The surface that this 63-residue minibinder covers belongs to an IrrE N-terminal-like domain-containing protein from Lactobacillales. It consists of an exposed strand edge, flanked by helices and loops, with nonpolar side chains set among charged ones.

Target sequence: MLPKKIKIAGVNYKVDLKELMPLSELERNDCHFQMGWCIEPTTTIEVNSVMSKEKIKQTLIHEMVHGLMHESGLDSELENEEEITNRLSLVLYQTLKDNDFTFIRK

Starting binder sequence: GWEFPVRSIRARGIPLDEIPNADPNKPIDIYLYDEDGGEPVVAHLTHEQAVAFVRRFEELKNQ

Computed backbone of the complex, before any changes:
Amino acid sequence: MLPKKIKIAGVNYKVDLKELMPLSELERNDCHFQMGWCIEPTTTIEVNSVMSKEKIKQTLIHEMVHGLMHESGLDSELENEEEITNRLSLVLYQTLKDNDFTFIRK
Amino acid sequence: GWEFPVRSIRARGIPLDEIPNADPNKPIDIYLYDEDGGEPVVAHLTHEQAVAFVRRFEELKNQ
Repeated sequence: MLPKKIKIAGVNYKVDLKELMPLSELERNDCHFQMGWCIEPTTTIEVNSVMSKEKIKQTLIHEMVHGLMHESGLDSELENEEEITNRLSLVLYQTLKDNDFTFIRK
Repeated sequence: GWEFPVRSIRARGIPLDEIPNADPNKPIDIYLYDEDGGEPVVAHLTHEQAVAFVRRFEELKNQ
């Protein structure tokens, strides 16, 4: 169901569905749960396997947008990449769910 | 990366303090809530994972 790889700008990103389980404190009083990671140096996307199927799919699209930003060079030009990724990936995920884009492949 | 800020947690159908005594062969769903009241994230954990998860959460909350 989840693809094992995603090709972004000709680069194969490995998709690893695995347990990502540290609760961590990034700031003085916040606990954070890791949902996903895009690791550009190794062209790897990791998604936390303990989540629901829908959250896993949503997270894959979120990390894919990080890959898009990296392969296009936008990540080096933007100071607010994470905010942009948060907003864009939510809309992109819903757009991909609501439409059939297979016509592009013809 | 994507991280979810966890303000509080709940377990489906069981009080958190009863998890250690629950059936070790049955998985436990932990609901993760942020401060804004949005849709929770659900973690589908083994019993062992749930015990460790709750222990770690309590540890972090007490720092």

All structures and outcomes here are computed predictions, and experiments might show otherwise.

In the starting design, the binder's first strand pairs with the target's strand edge at Phe33, Met35 and Gly36. Its third and fourth strands and second helix cover target Leu23, Phe33, Val50 and Met51. Each mutant is made from the current lead, initially this design, and its substitutions are carried forward only if it improves on that lead.

Should the binder carry E3W and R56K, its predicted affinity holds steady. On the first strand, tryptophan lies against target His32 and Gln34 just as glutamate does, suggesting that a negative charge is dispensable there. On the second helix, Lys56 trades arginine's contact with target Leu23 for a salt bridge to Glu25. Neither substitution is kept.

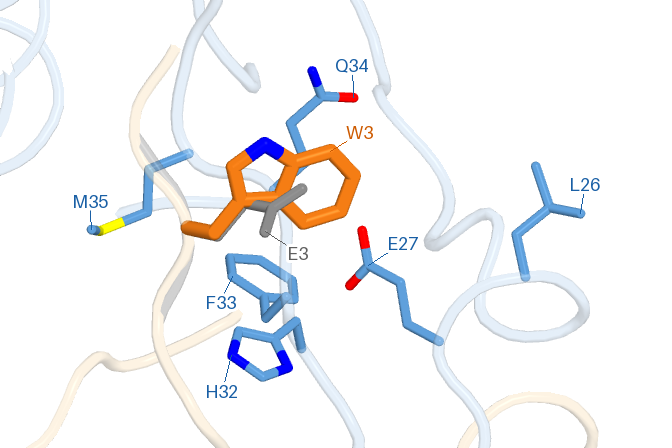
E3W near target His32, Phe33 and Gln34, with the old side chain gray, the new one orange and target residues blue. These views use one predicted model apiece and draw its polar contacts as dashes; the text counts only contacts that most of the models share.

When V6L and V42A are modeled, the complex is destabilized. Leu6, just past the first strand, keeps valine's backbone hydrogen bond and packing with target Cys31, while position 42 on the fourth strand remains peripheral. Neighboring binder Val41, however, leaves target Phe33 for Lys55, a loss of nonpolar contact that may outweigh a new salt bridge from binder Arg56 to target Glu25.

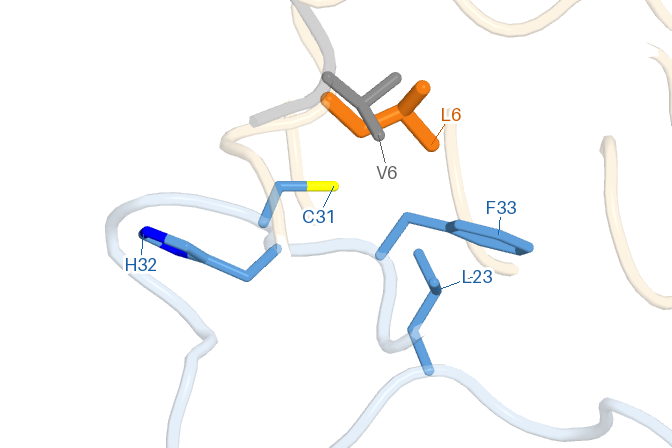
V6L with target Leu23, Cys31, His32 and Phe33.

The predicted affinity of the E3I and L32V mutant, set against the current lead, comes out far behind. Ile3 retains target His32 but loses Gln34. On the third strand, Val32 is one carbon shorter than leucine and no longer reaches target Phe33. The binder shifts, and its Val6 loses the backbone bond to target Cys31. Either substitution could be responsible.

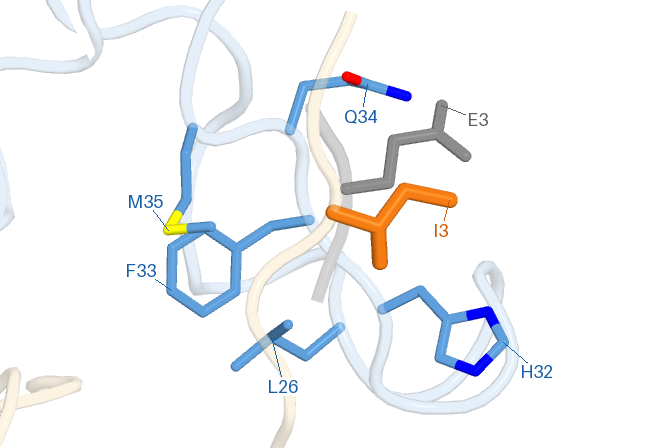
E3I with target His32, Phe33 and Gln34.

Should the binder carry L32Y and V42I, its affinity is expected to fall sharply. No reliable bound arrangement emerges, so the new contacts are unknown. A bulky, hydroxyl-bearing ring may fit poorly where leucine meets target Phe33, though a contribution from Ile42 cannot be excluded.

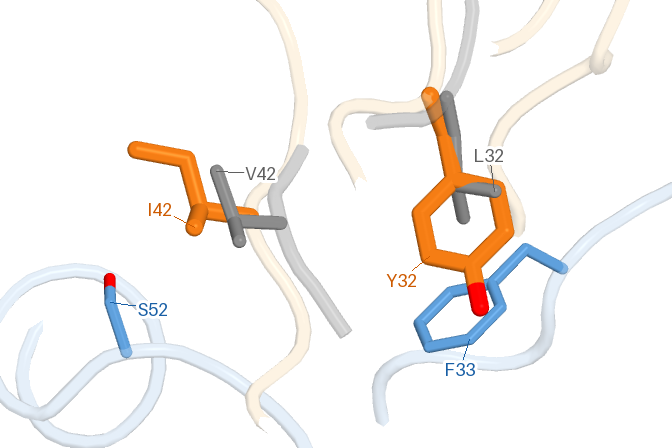
V42I and L32Y with target Phe33 and Ser52.

When W2Y and V6I are modeled, the stability of the complex is essentially unaffected. Tyr2 preserves tryptophan's backbone bonds and its packing against target Met35, Thr59 and His62, and now hydrogen-bonds to Gln58. Ile6 keeps target Cys31 and also reaches Phe33. A smaller aromatic ring thus seems acceptable at position 2, at least in this pairing, but the lead stays as it is.

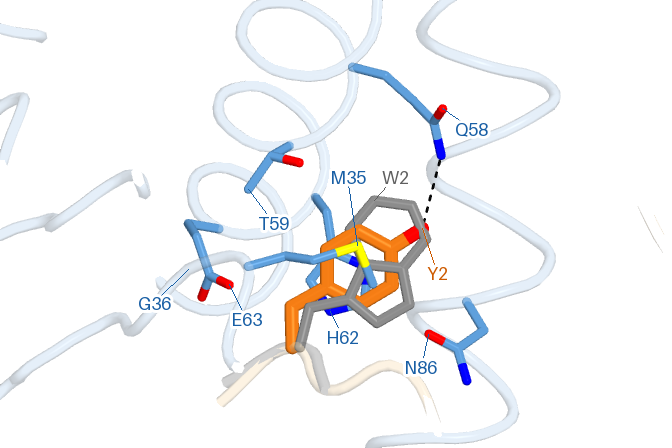
W2Y with target Met35, Gln58, Thr59 and His62.

In computed affinity, the G1R and G37D mutant comes out behind the current lead. Arginine gives the binder's amino terminus, previously in only glancing contact, a side chain that rests on target Gln34 and Trp37. Meanwhile the backbone of binder Trp2 loses its hydrogen bond to target Glu63. Loop position 37 of the binder makes no lasting contact in either form, so suspicion falls on the terminus.

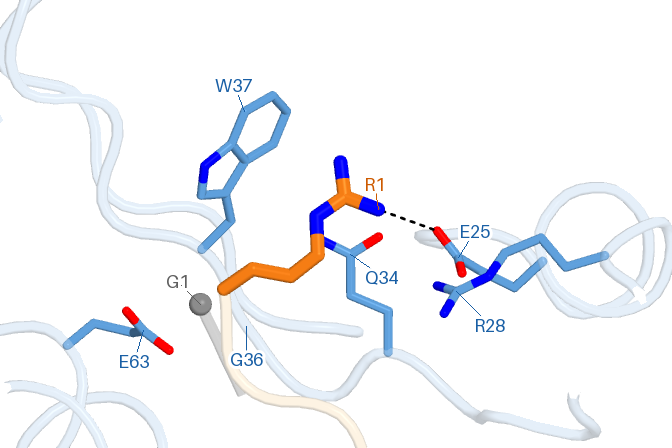
G1R with target Gln34, Trp37 and Glu63.

Should the binder carry E3D and A43R, its predicted affinity falls steeply, and it cannot be placed on the target with confidence. Aspartate shortens the side chain that lies along target His32 and Gln34. Arginine puts a long, charged group on the fourth strand, where alanine only grazes target Val50 and room may be limited.

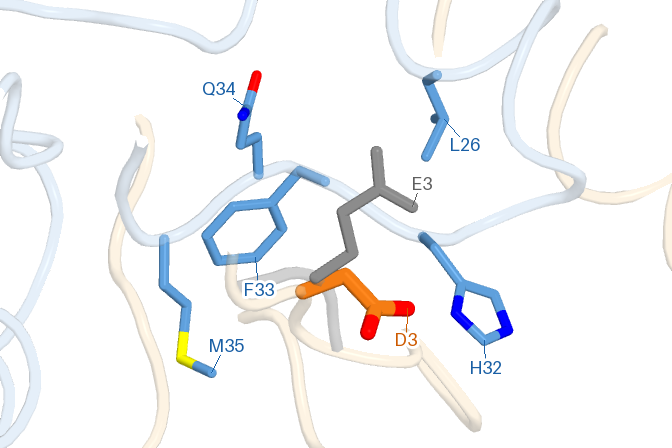
E3D with target His32, Gln34 and Met35.

When L45Q and F53Y are modeled, the complex is stabilized. On the fourth strand, Gln45 lies against target Leu23, whereas leucine meets Val50. On the second helix, Tyr53 keeps target Leu23 but gives up Phe33. Binder Ile30 and Leu32 also close on Leu23, so better enclosure of this nonpolar side chain may explain the gain, despite lost packing at target Cys31. This mutant becomes the current lead.

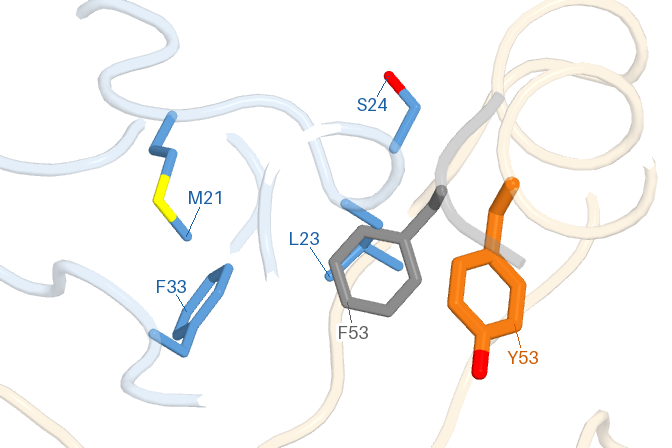
F53Y with target Met21, Leu23, Ser24 and Phe33.

The predicted affinity of the E3A and A43E mutant, set against the new lead, comes out far behind. Ala3 still touches target His32 and Gln34 but cannot make the lead's hydrogen bond to Asn29. Glu43 meets target Ser52, and the fourth strand appears to slip: binder Val41 gains a backbone bond to Ser52 as binder His44 loses its own to target Val50. Binder Ile30 and Leu32 also release target Leu23.

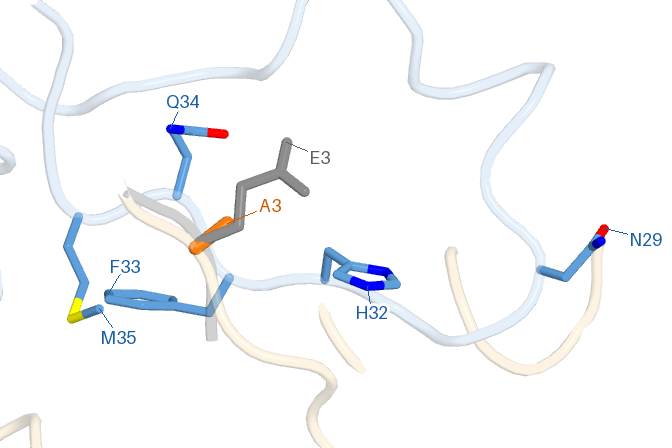
E3A with target Asn29, His32 and Gln34.

Should the binder carry F4S and A52Y, its affinity is expected to drop greatly, and no dependable pose is found. In the lead, binder Phe4 pairs its backbone with target Phe33 and lays its ring on Met35, packing that a small, polar serine is unlikely to replace. Tyrosine also adds bulk to the second helix, where alanine just brushes target Ser24.

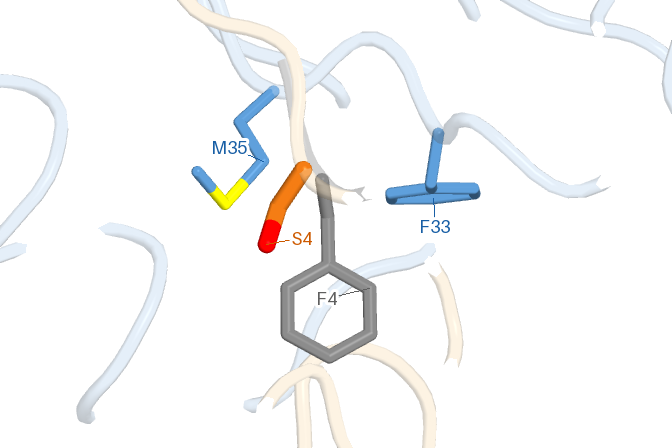
F4S with target Phe33 and Met35.

When Y53A and L60M are modeled, the complex gains stability. Ala53 still contacts target Leu23, so a ring appears unnecessary there. Farther along the second helix, flexible Met60 keeps leucine's contact with target Glu27 and also reaches Cys31. A close approach between binder Arg56 and target Arg28 disappears, which may relieve repulsion. Both substitutions pass into the current lead, joining L45Q.

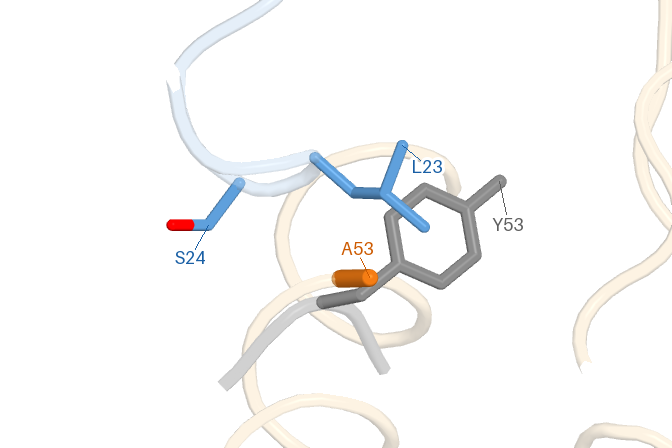
Y53A with target Leu23 and Ser24.

Set against this lead, the V41W and Q63N mutant comes out far behind in predicted affinity. Binder Val41 sits against target Phe33 and Met51. Tryptophan keeps Met51 and reaches Met35 and Lys55 but abandons Phe33, perhaps because it is too large for valine's niche. At the binder's carboxyl terminus, Asn63 loses only a faint contact with target Glu27.

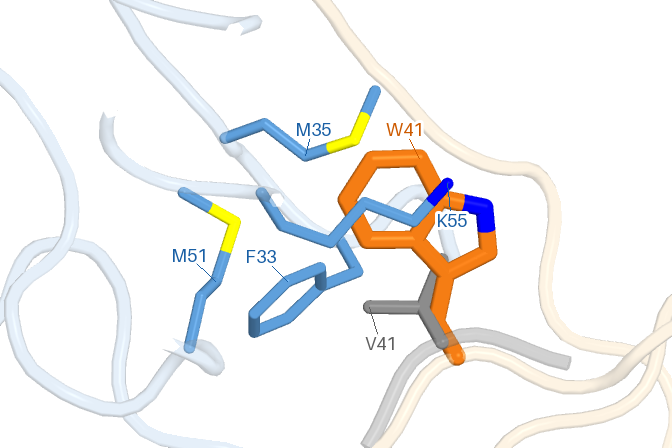
V41W with target Phe33, Met35, Met51 and Lys55.

Should the binder carry A53Y and R56K, its predicted affinity falls. Tyr53 touches target Leu23 as alanine does, while Lys56 stays on target Ser24 but lacks arginine's salt bridge to Glu27. Binder Val6 and Met60 also part from target Leu26 and Cys31, respectively. Both new residues have appeared earlier without evident harm, so the cost probably depends on their surroundings.

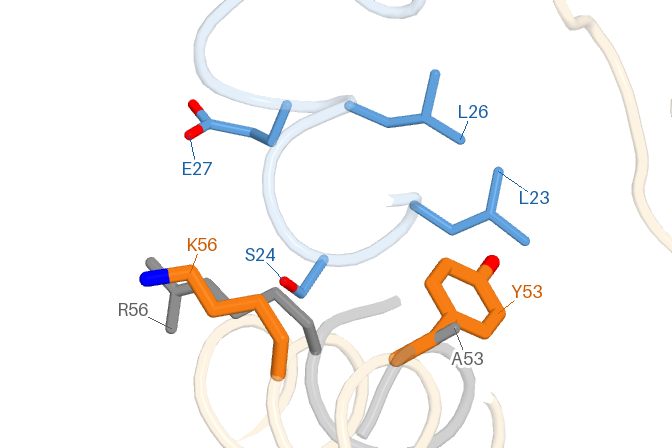
R56K and A53Y with target Leu23, Ser24, Leu26 and Glu27.

When G1R and M60E are modeled, the complex is destabilized. Arg1 again rests on target Trp37, but without the backbone hydrogen bonds that the lead's glycine makes to target His62 and Glu63. Glu60 replaces methionine's packing with a negative charge beside target Glu27. Each change plausibly contributes.

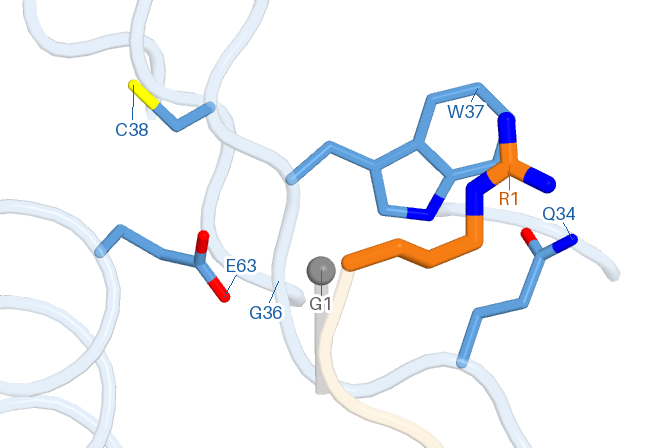
G1R with target Gly36, Trp37 and Glu63.

The computed affinity of the L32A and A43N mutant trails far behind that of the current lead, with no trustworthy pose to inspect. Alanine is probably too short to span target Leu23 and Phe33 as binder Leu32 does, and asparagine brings a larger, polar group toward target Leu23 and Val50.

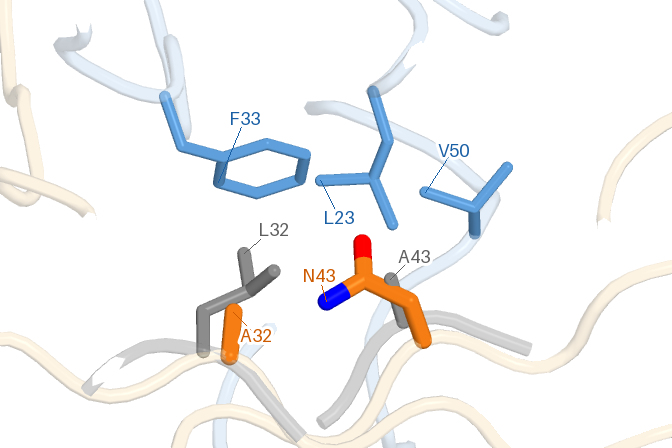
A43N and L32A with target Leu23, Phe33 and Val50.

Should the binder carry A43E and A52G, its predicted affinity falls sharply, and its placement becomes uncertain. Glutamate would introduce charge near nonpolar target Leu23 and Val50, while glycine may loosen the binder's second helix. The two effects cannot be separated.

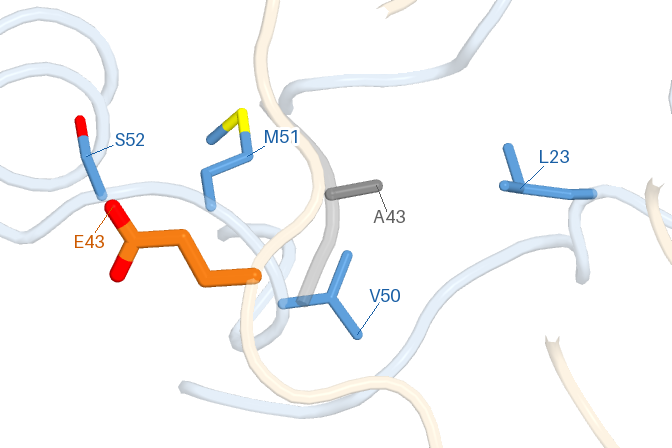
A43E, laid onto the earlier design's pose, with target Leu23, Val50, Met51 and Ser52.

The best design overall is the lead produced by Y53A and L60M, which differs from the start by L45Q, F53A and L60M. It is predicted to bind better than the starting design, and its interface is modeled with confidence.

Final binder sequence: GWEFPVRSIRARGIPLDEIPNADPNKPIDIYLYDEDGGEPVVAHQTHEQAVAAVRRFEEMKNQ

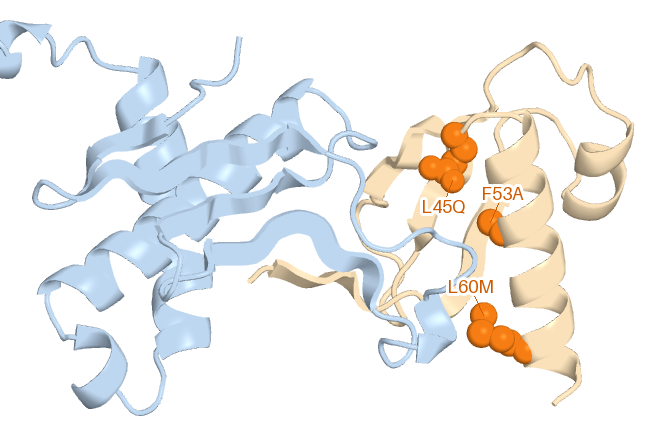
The whole final complex, with the target pale blue, the binder pale orange and side chains that differ from the start as orange spheres.

The predictions favor a binder that pairs its first strand with the target's strand edge and holds aromatic side chains at positions 2 and 4 against target Met35. Glycine appears to suit position 1, and position 3 accepts glutamate or tryptophan. Around target Leu23, Phe33 and Met51, they favor moderately sized side chains: binder Ile30, Leu32, Val41 and Gln45, with small alanines at 43 and 53. On the second helix, binder Arg56 complements target Glu27, and binder Met60 reaches target Cys31.

They disfavor resizing binder Leu32, enlarging Val41, removing the Phe4 ring, placing a larger polar or charged residue at 43, and putting arginine at 1 or an acid at 60. Because every mutant carries two substitutions, these preferences are inferences, best supported at positions 32 and 43, where every replacement tried accompanies a large predicted loss.